# Mutating a minibinder against an ArsR family regulator

The target is an ArsR family transcriptional regulator from the Erythrobacter/Porphyrobacter group.

Target sequence: MSLAAAAAAQLLTIQRLEVLQLLADQPSGSANDAALCEALNAMSHVVSRDRMRELLFWLQAQGALHVLDLRMSSGMIVATLTERGHDIARGRSRIAGVAAIDGREA

Starting binder sequence: SKKSIALGQGPLKSEKKAKKFARLLKKRLKLDIELYEQTFPGYKKTYPNVAITNLDEKSFEKVLKKFSKIIQKIYKEVQ

In silico complex, binder last:
């Protein structure tokens, strides 16, 4: 694995954590992919809508959130944290592939 | 515990349309619906949002698995 590939993999784990934290900061634990992209772009590295959707589907596969697919009408998907997702966002739990909050290994 | 789903107002583009969307969701699906302003860290702009609230686990799964098409139809009617 090249240094560039290792850096990209680490960035992905950070982006996954940031998404969970953004959702956890919402009273509902929920937001659509367009809003999440806008928030990430304002805070950190630019993420395309396609990239955001990949992050969200991956996190759903891990049980950290659920996706409601509204793409045929509004062109959006909606992510909602599970209790596991809330725990990860707040550092009460960890999963491989998501960055640790205080620098601890994922 | 109670769950919520924030549908957003995205392409609705106005508060009036968001209110109509919320009203139709409440009436047709018998769901608890709230309008609120969504905000994000480090960003001054708030976003009007339509959320389904007070969902128990079974109702939450029903919305995810069965209500997507109906929600999309109502969304198109409000456009």
């Amino acid at each position: 694995m090249s240094l560039a590939a290792a850096a990209a993999a680490q960035l992905l784990t950070i982006q996954r954590l940031e998404v969970l934290q953004l959702l956890a900061d919402q009273p509902s634990g929920s937001a659509n992919d367009a809003a999440l992209c806008e928030a990430l772009n304002a805070m950190s590295h630019v993420v395309s809508r396609d990239r955001m959707r990949e992050l969200l589907f991956w996190l759903q596969a891990q049980g950290a959130l659920h996706v409601l697919d509204l793409r045929m009408s509004s062109g959006m998907i909606v992510a909602t944290l599970t209790e596991r997702g809330h725990d990860i966002a707040r550092g009460r739990s960890r999963i491989a592939g998501v960055a640790a909050i205080d620098g601890r290994e994922a | 515990s109670k769950k919520s789903i924030a549908l957003g107002q995205g392409p609705l583009k106005s508060e009036k349309k968001a209110k109509k969307f919320a009203r139709l969701l409440k009436k047709r699906l018998k769901l608890d619906i709230e309008l609120y302003e969504q905000t994000f860290p480090g960003y001054k702009k708030t976003y009007p949002n339509v959320a389904i609230t007070n969902l128990d686990e079974k109702s939450f799964e029903k919305v995810l698995k069965k209500f997507s098409k109906i929600i999309q139809k109502i969304y198109k009617e409000v456009q």

All structures and effects on binding described here come from computation, not measurement.

## The binder's second helix and first strand

Round 1 makes the mutation F60A in the starting design, which serves as the reference. Phe60, in the binder's second helix, rests against the target's His66 and Thr80. The predicted effect on the binder's hold is a loosening. The variant cannot be placed on the target with confidence, but alanine's methyl group probably leaves bare a surface that the ring covers.

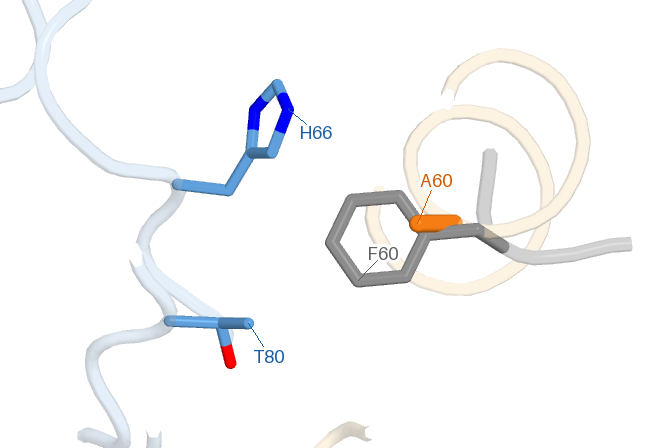
F60A beside target His66 and Thr80, with the old side chain gray, the new one orange and target residues blue. Each close-up shows one of several predicted models, with close polar atoms joined by dashes; the discussion ignores those that don't recur across predictions.

Round 2 tests L7R+G8S in the binder's first strand. Leu7 grazes the target's Leu68, Leu70, Met76 and Val78, while Gly8 brushes its Asn32. Should the binder carry this pair, its affinity is expected to fall sharply. No reliable pose emerges. Arginine may bring a charge into hydrophobic surroundings, or serine may restrict a backbone that needs glycine's freedom.

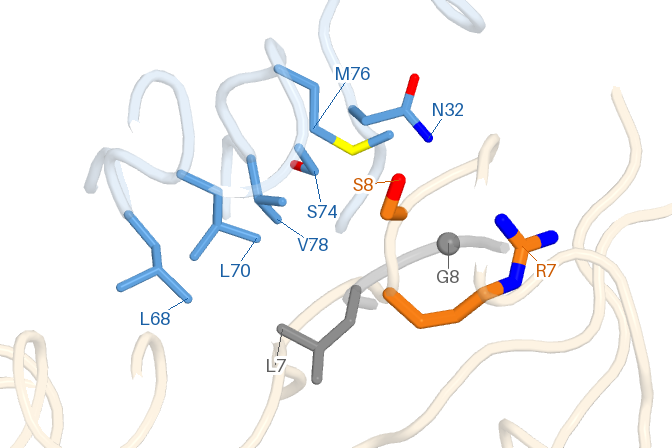
L7R+G8S near target Asn32, Leu68, Leu70, Met76 and Val78.

Round 3 tries I5N+F60L. The binder's Ile5 lightly touches target Ser30, Leu68, Val78 and Thr80, and Phe60 covers His66 and Thr80. Modelled binding drops steeply, and the arrangement of the complex is uncertain. A polar amide at position 5 and the missing ring at 60 could each weaken packing on the target's strands.

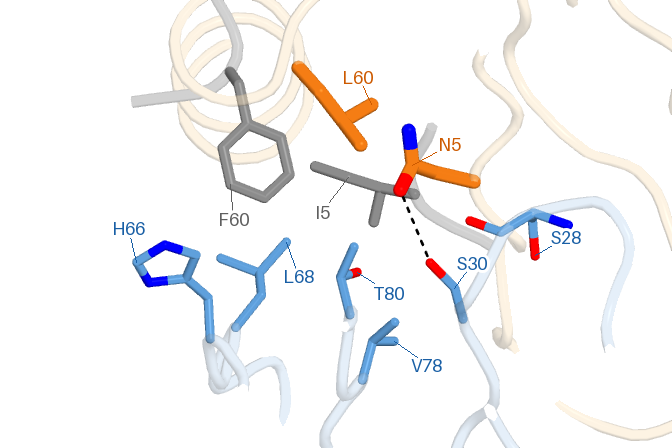
I5N+F60L near target Ser30, His66, Leu68, Val78 and Thr80.

Round 4 combines F60L+S68I, replacing the same ring and a binder serine that hydrogen bonds to the backbone of target Asp69. Predicted affinity is diminished versus the reference, again without a dependable structure. Isoleucine cannot make the serine's bond, although the leucine could equally be responsible.

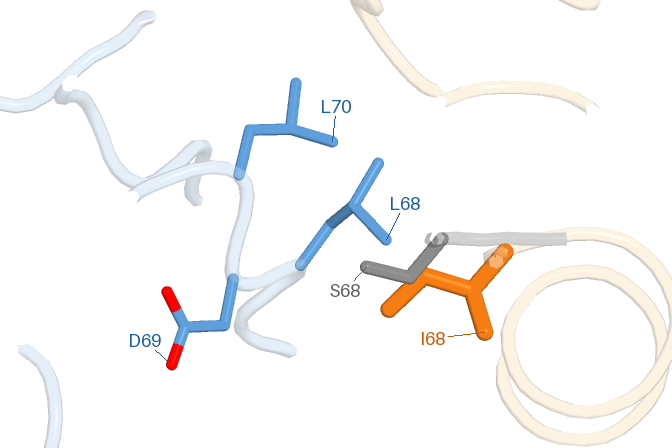
S68I beside target Leu68, Asp69 and Leu70.

Round 5 introduces F60M+Q72M. Along with Phe60, it replaces the binder's Gln72, which lies against the target's loop at Leu70, Met72 and Ser73 and hydrogen bonds to the backbone of the latter two. Against the target, this variant is predicted to perform far worse than the reference. Its pose is unresolved. Methionine offers neither a flat ring nor a polar amide, so either site may suffer.

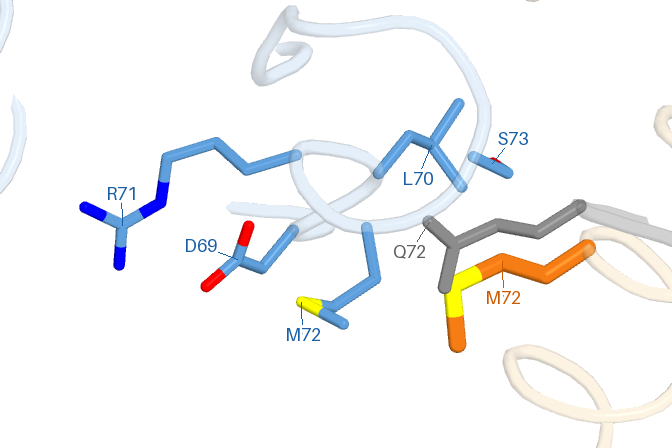
Q72M beside the target loop from Asp69 to Ser73.

Round 6 pairs A6M+Q72H. The binder's Ala6 touches target Ser30 and hydrogen bonds to it through the main chain, while Gln72 holds the loop around target Ser73. The computed outcome is a loss of binding, with no trustworthy placement. Methionine may crowd the strand, or histidine's rigid ring may miss the backbone groups that glutamine reaches. The starting design remains the reference.

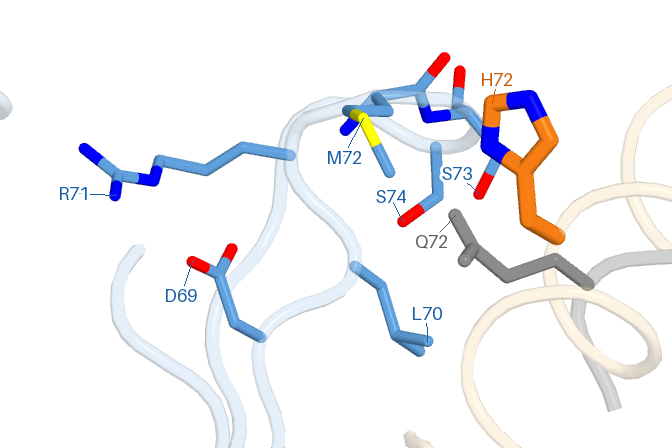
Q72H beside the target loop from Asp69 to Ser74.

## The binder's loops and their partners in the strand and helix

Round 7 changes two hydrophobic binder residues with F40Y+L64G. Phe40 sits in a loop, nestled among target Gln26, Ala31, Ala35 and Ala39, and helical Leu64 leans on target His66 and Leu68. The predicted hold is much looser, and the binding geometry is unclear. Glycine removes a packing side chain and tends to destabilize helices, while tyrosine adds a hydroxyl to a mostly nonpolar site. Either could account for the loss.

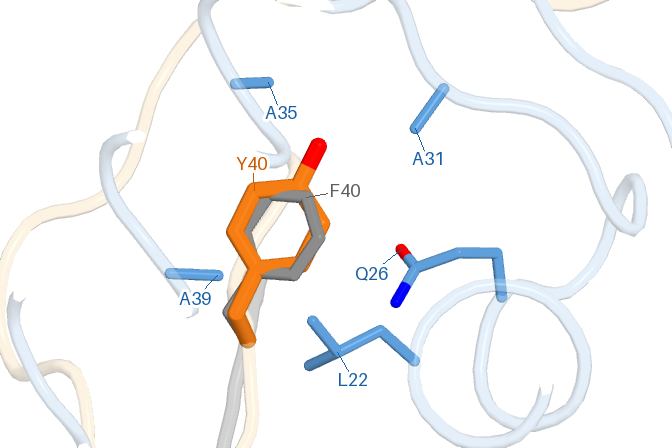
F40Y among target Leu22, Gln26, Ala31, Ala35 and Ala39.

Round 8 brings in P11E+Q72D. Pro11, in a binder loop, contacts target Met76, and Gln72 bonds to the backbone of target Met72 and Ser73. With these mutations, affinity is expected to rise, and the variant becomes the reference. Glu11 finds no lasting partner. Asp72 packs against target Leu70 and Ser73 and hydrogen bonds with Ser73 and Ser74, including the latter's backbone.

Elsewhere, binder Ile5 settles onto target Val78 and the Leu7 backbone bonds to target Asn32, while binder Ser68 lets go of target Asp69. A carboxylate plausibly suits a loop rich in hydroxyls and backbone NH groups, but the gain cannot be assigned to one mutation.

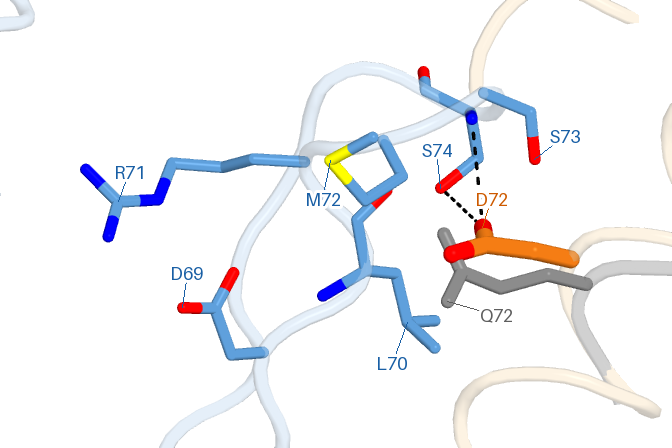
Q72D beside the target loop from Asp69 to Ser74.

Round 9 tries E11P+Y43D, restoring the binder's proline and replacing a loop tyrosine. In the reference, Glu11 has no stable target contact and Tyr43 lies on target Ala35. Binding drops heavily in the model, which yields no convincing pose. Proline may constrain its loop unfavorably, or aspartate may be repelled by the nearby target Glu38. This pair cannot separate the two explanations.

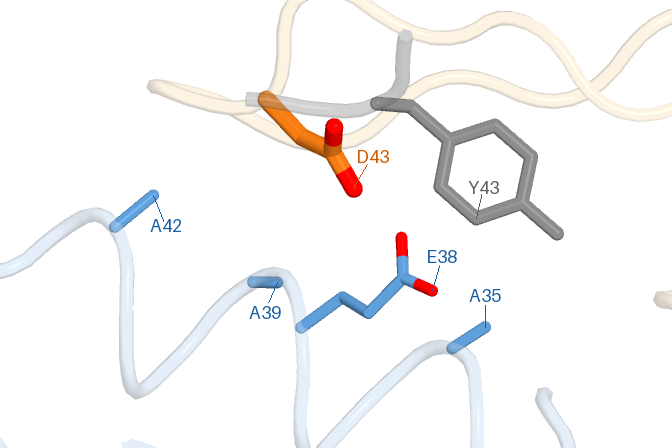
Y43D near target Ala35, Glu38, Ala39 and Ala42.

Round 10 makes A6E alone, at the binder alanine that packs and bonds against target Ser30. Computed affinity is reduced relative to the reference. Glu6 keeps those interactions and adds packing and a hydrogen bond with target Ser28, while binder Gln9 engages target Ser30, Ala31 and Asn32. However, binder Leu7 loses its bond to Asn32 and Phe40 leaves target Leu22. The larger side chain may shift the strand, so that the new contacts come at the expense of better ones.

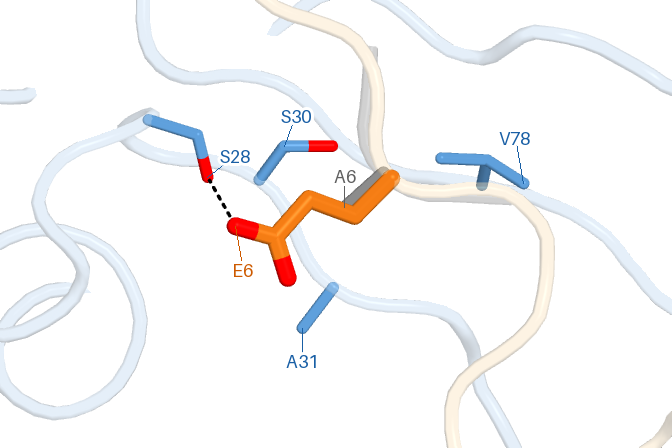
A6E near target Ser28, Ser30, Ala31 and Val78.

Round 11 lengthens a binder side chain by one methylene with D72E. Asp72 touches target Leu70 and bonds to Ser73 and Ser74. The variant is predicted to perform better than the reference and takes its place. Glu72 gives up the Ser74 bonds but reaches the backbone of target Arg71, Met72 and Ser73, and packs on Leu70, Met72 and Ser73. Since the charge is unchanged, the benefit probably comes from reach, which lets the carboxylate accept hydrogen bonds along the loop's main chain.

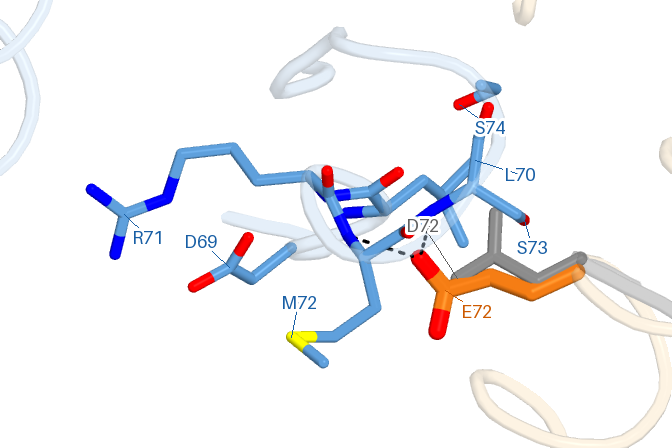
D72E beside the target loop from Asp69 to Ser74.

## Around target His66, the target's helices and the Ser73 loop

Round 12 tests E61V, at a residue of the binder's second helix that only skims target His66. The modelled outcome is a large loss of binding. Val61 makes no persistent contact, binder Phe40 slips off target Leu36, and binder Gln38 gains a hydrogen bond to target Gln26. These small shifts do not explain the size of the loss. Valine's weak preference for helices may contribute.

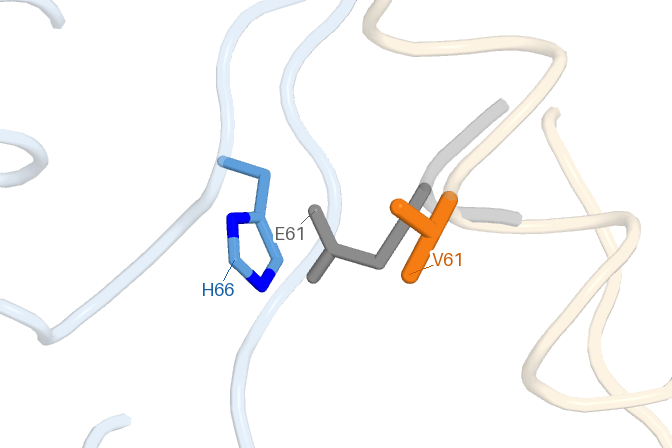
E61V beside target His66.

Round 13 applies L7M+F40Y. The binder's Leu7 bonds through its backbone to target Asn32, and Phe40 contacts target Leu22, Gln26, Ala31, Ala35, Leu36 and Ala39. The hold on the target is predicted to be far looser. Met7 touches target Val78 but loses the Asn32 bond, and Tyr40 no longer contacts either leucine. New polar links, from binder Glu11 to target Arg49, Gln38 to Gln26 and Tyr43 to Glu38, do not compensate. Both variants containing Tyr40 fare badly, which suggests an unwelcome hydroxyl, though neither isolates it.

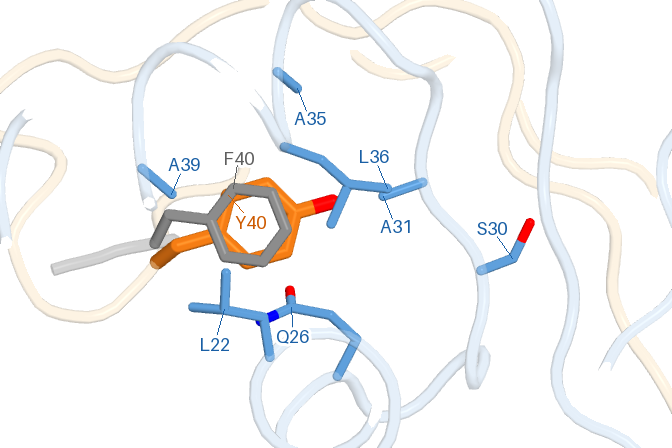
F40Y among target Leu22, Gln26, Ala31, Ala35, Leu36 and Ala39.

Round 14 alters the same binder loop with P41R+Y43D. Pro41 makes only glancing contact with target Leu22 and Ala42, and Tyr43 now rests on target Glu38. Should the binder carry both mutations, its affinity is expected to rise, so this variant becomes the reference. Arg41 forms a salt bridge with target Asp25, and Asp43 packs against target Ala42. Binder Gln38 engages target Gln26 and the Ser30 backbone, although Phe40 loses target Leu36.

The salt bridge is an appealing explanation, but Arg41 is not tested alone. Y43D also appears in the predicted loss of round 9, so its effect may depend on the accompanying mutations.

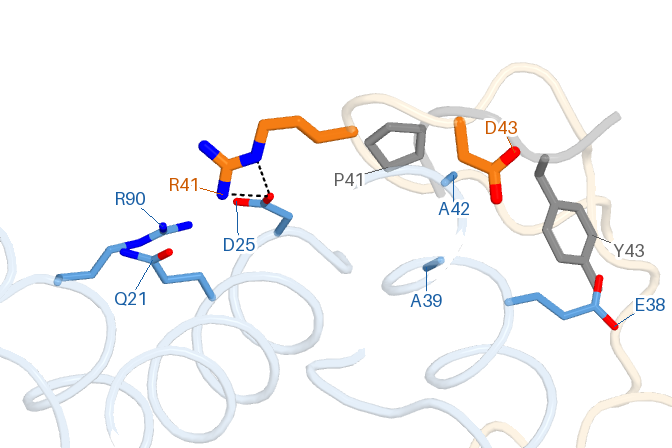
P41R+Y43D near target Asp25, Glu38, Ala39 and Ala42.

Round 15 tries Y36T+F60S. Tyr36, in the binder's second strand, just reaches target Ser28, while Phe60 covers target His66 and Thr80. Binding falls steeply, according to the model. Neither new residue keeps a steady contact. Binder Ser4, Ile5 and Gln38 lose their packing on target Ser28, Val78 and Gln26 respectively, though binder Lys76 picks up target Ser73. Losing the Phe60 ring probably matters, as in round 1, and removing Tyr36 may add to the cost.

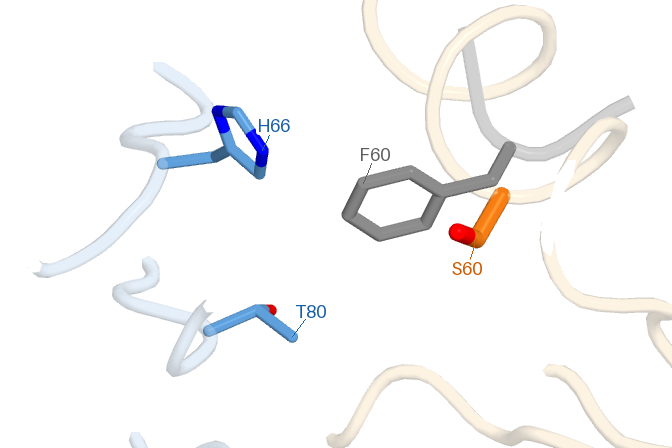
F60S beside target His66 and Thr80.

Round 16 combines L7M+E72R, changing the binder residue that bonds to target Asn32 and the glutamate that grips the backbone from target Arg71 to Ser73. Predicted affinity is greatly diminished versus the reference. Met7 again trades Asn32 for Val78. Arg72 bonds to the backbone of target Asp69 and packs on Asp69, Leu70 and Met72, abandoning Ser73. Binder Phe40, Asp43 and Tyr75 also separate from target Leu22, Ala42 and Ser74 respectively. Arginine donates hydrogen bonds where glutamate accepts them, a likely mismatch, but Met7 may share the blame.

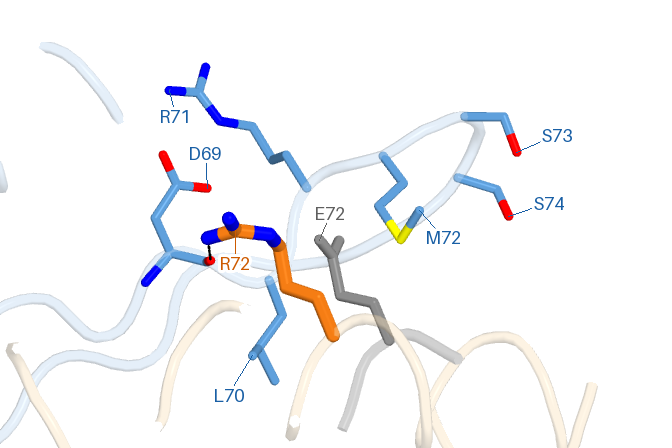
E72R beside the target loop from Asp69 to Ser74.

## The complete interface

The best design comes from round 14. It carries P11E+P41R+Y43D+Q72E relative to the start, is predicted to bind far better, and has a confidently modelled interface.

Final binder sequence: SKKSIALGQGELKSEKKAKKFARLLKKRLKLDIELYEQTFRGDKKTYPNVAITNLDEKSFEKVLKKFSKIIEKIYKEVQ

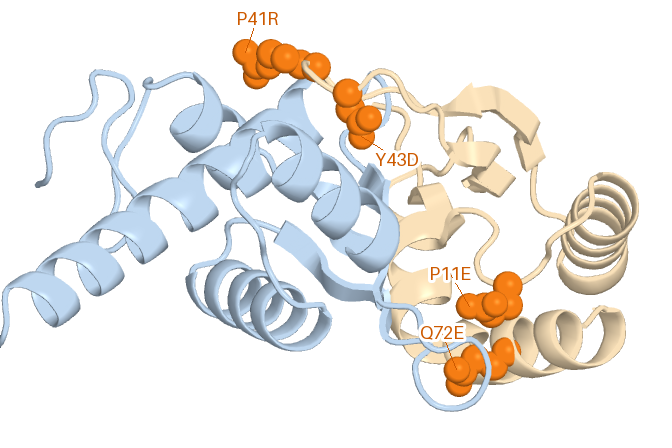
The final complex, with the target pale blue, the binder pale orange and side chains that differ from the start as orange spheres.

On the target's strands, the predictions favor hydrophobic cover from binder Phe60 on His66 and Thr80, Leu64 on His66 and Leu68, and Ile5 on Val78. Every variant lacking Phe60 does worse, though only alanine is tested alone. They also favor keeping the small Ala6 and Leu7, whose backbones bond to target Ser30 and Asn32.

At the target's loop from Leu70 to Ser74, they favor an acidic residue at binder position 72, with glutamate ahead of aspartate, flanked by the packing of Ile71 and Tyr75. Around the target's helices, they favor binder Phe40 in the largely nonpolar site and positive charges facing the acids, with Arg41 meeting target Asp25 and Lys45 meeting target Glu38. Binder Gln38 and Thr39 add hydrogen bonds to target Gln26. Glu11 and Asp43 are supported only as members of pairs.

The predictions argue against alanine at binder position 60, glutamate at 6 and valine at 61. On the weaker evidence of paired mutations, they also discourage replacing Leu7 or Leu64, adding a hydroxyl to Phe40, and placing methionine, histidine or arginine at 72.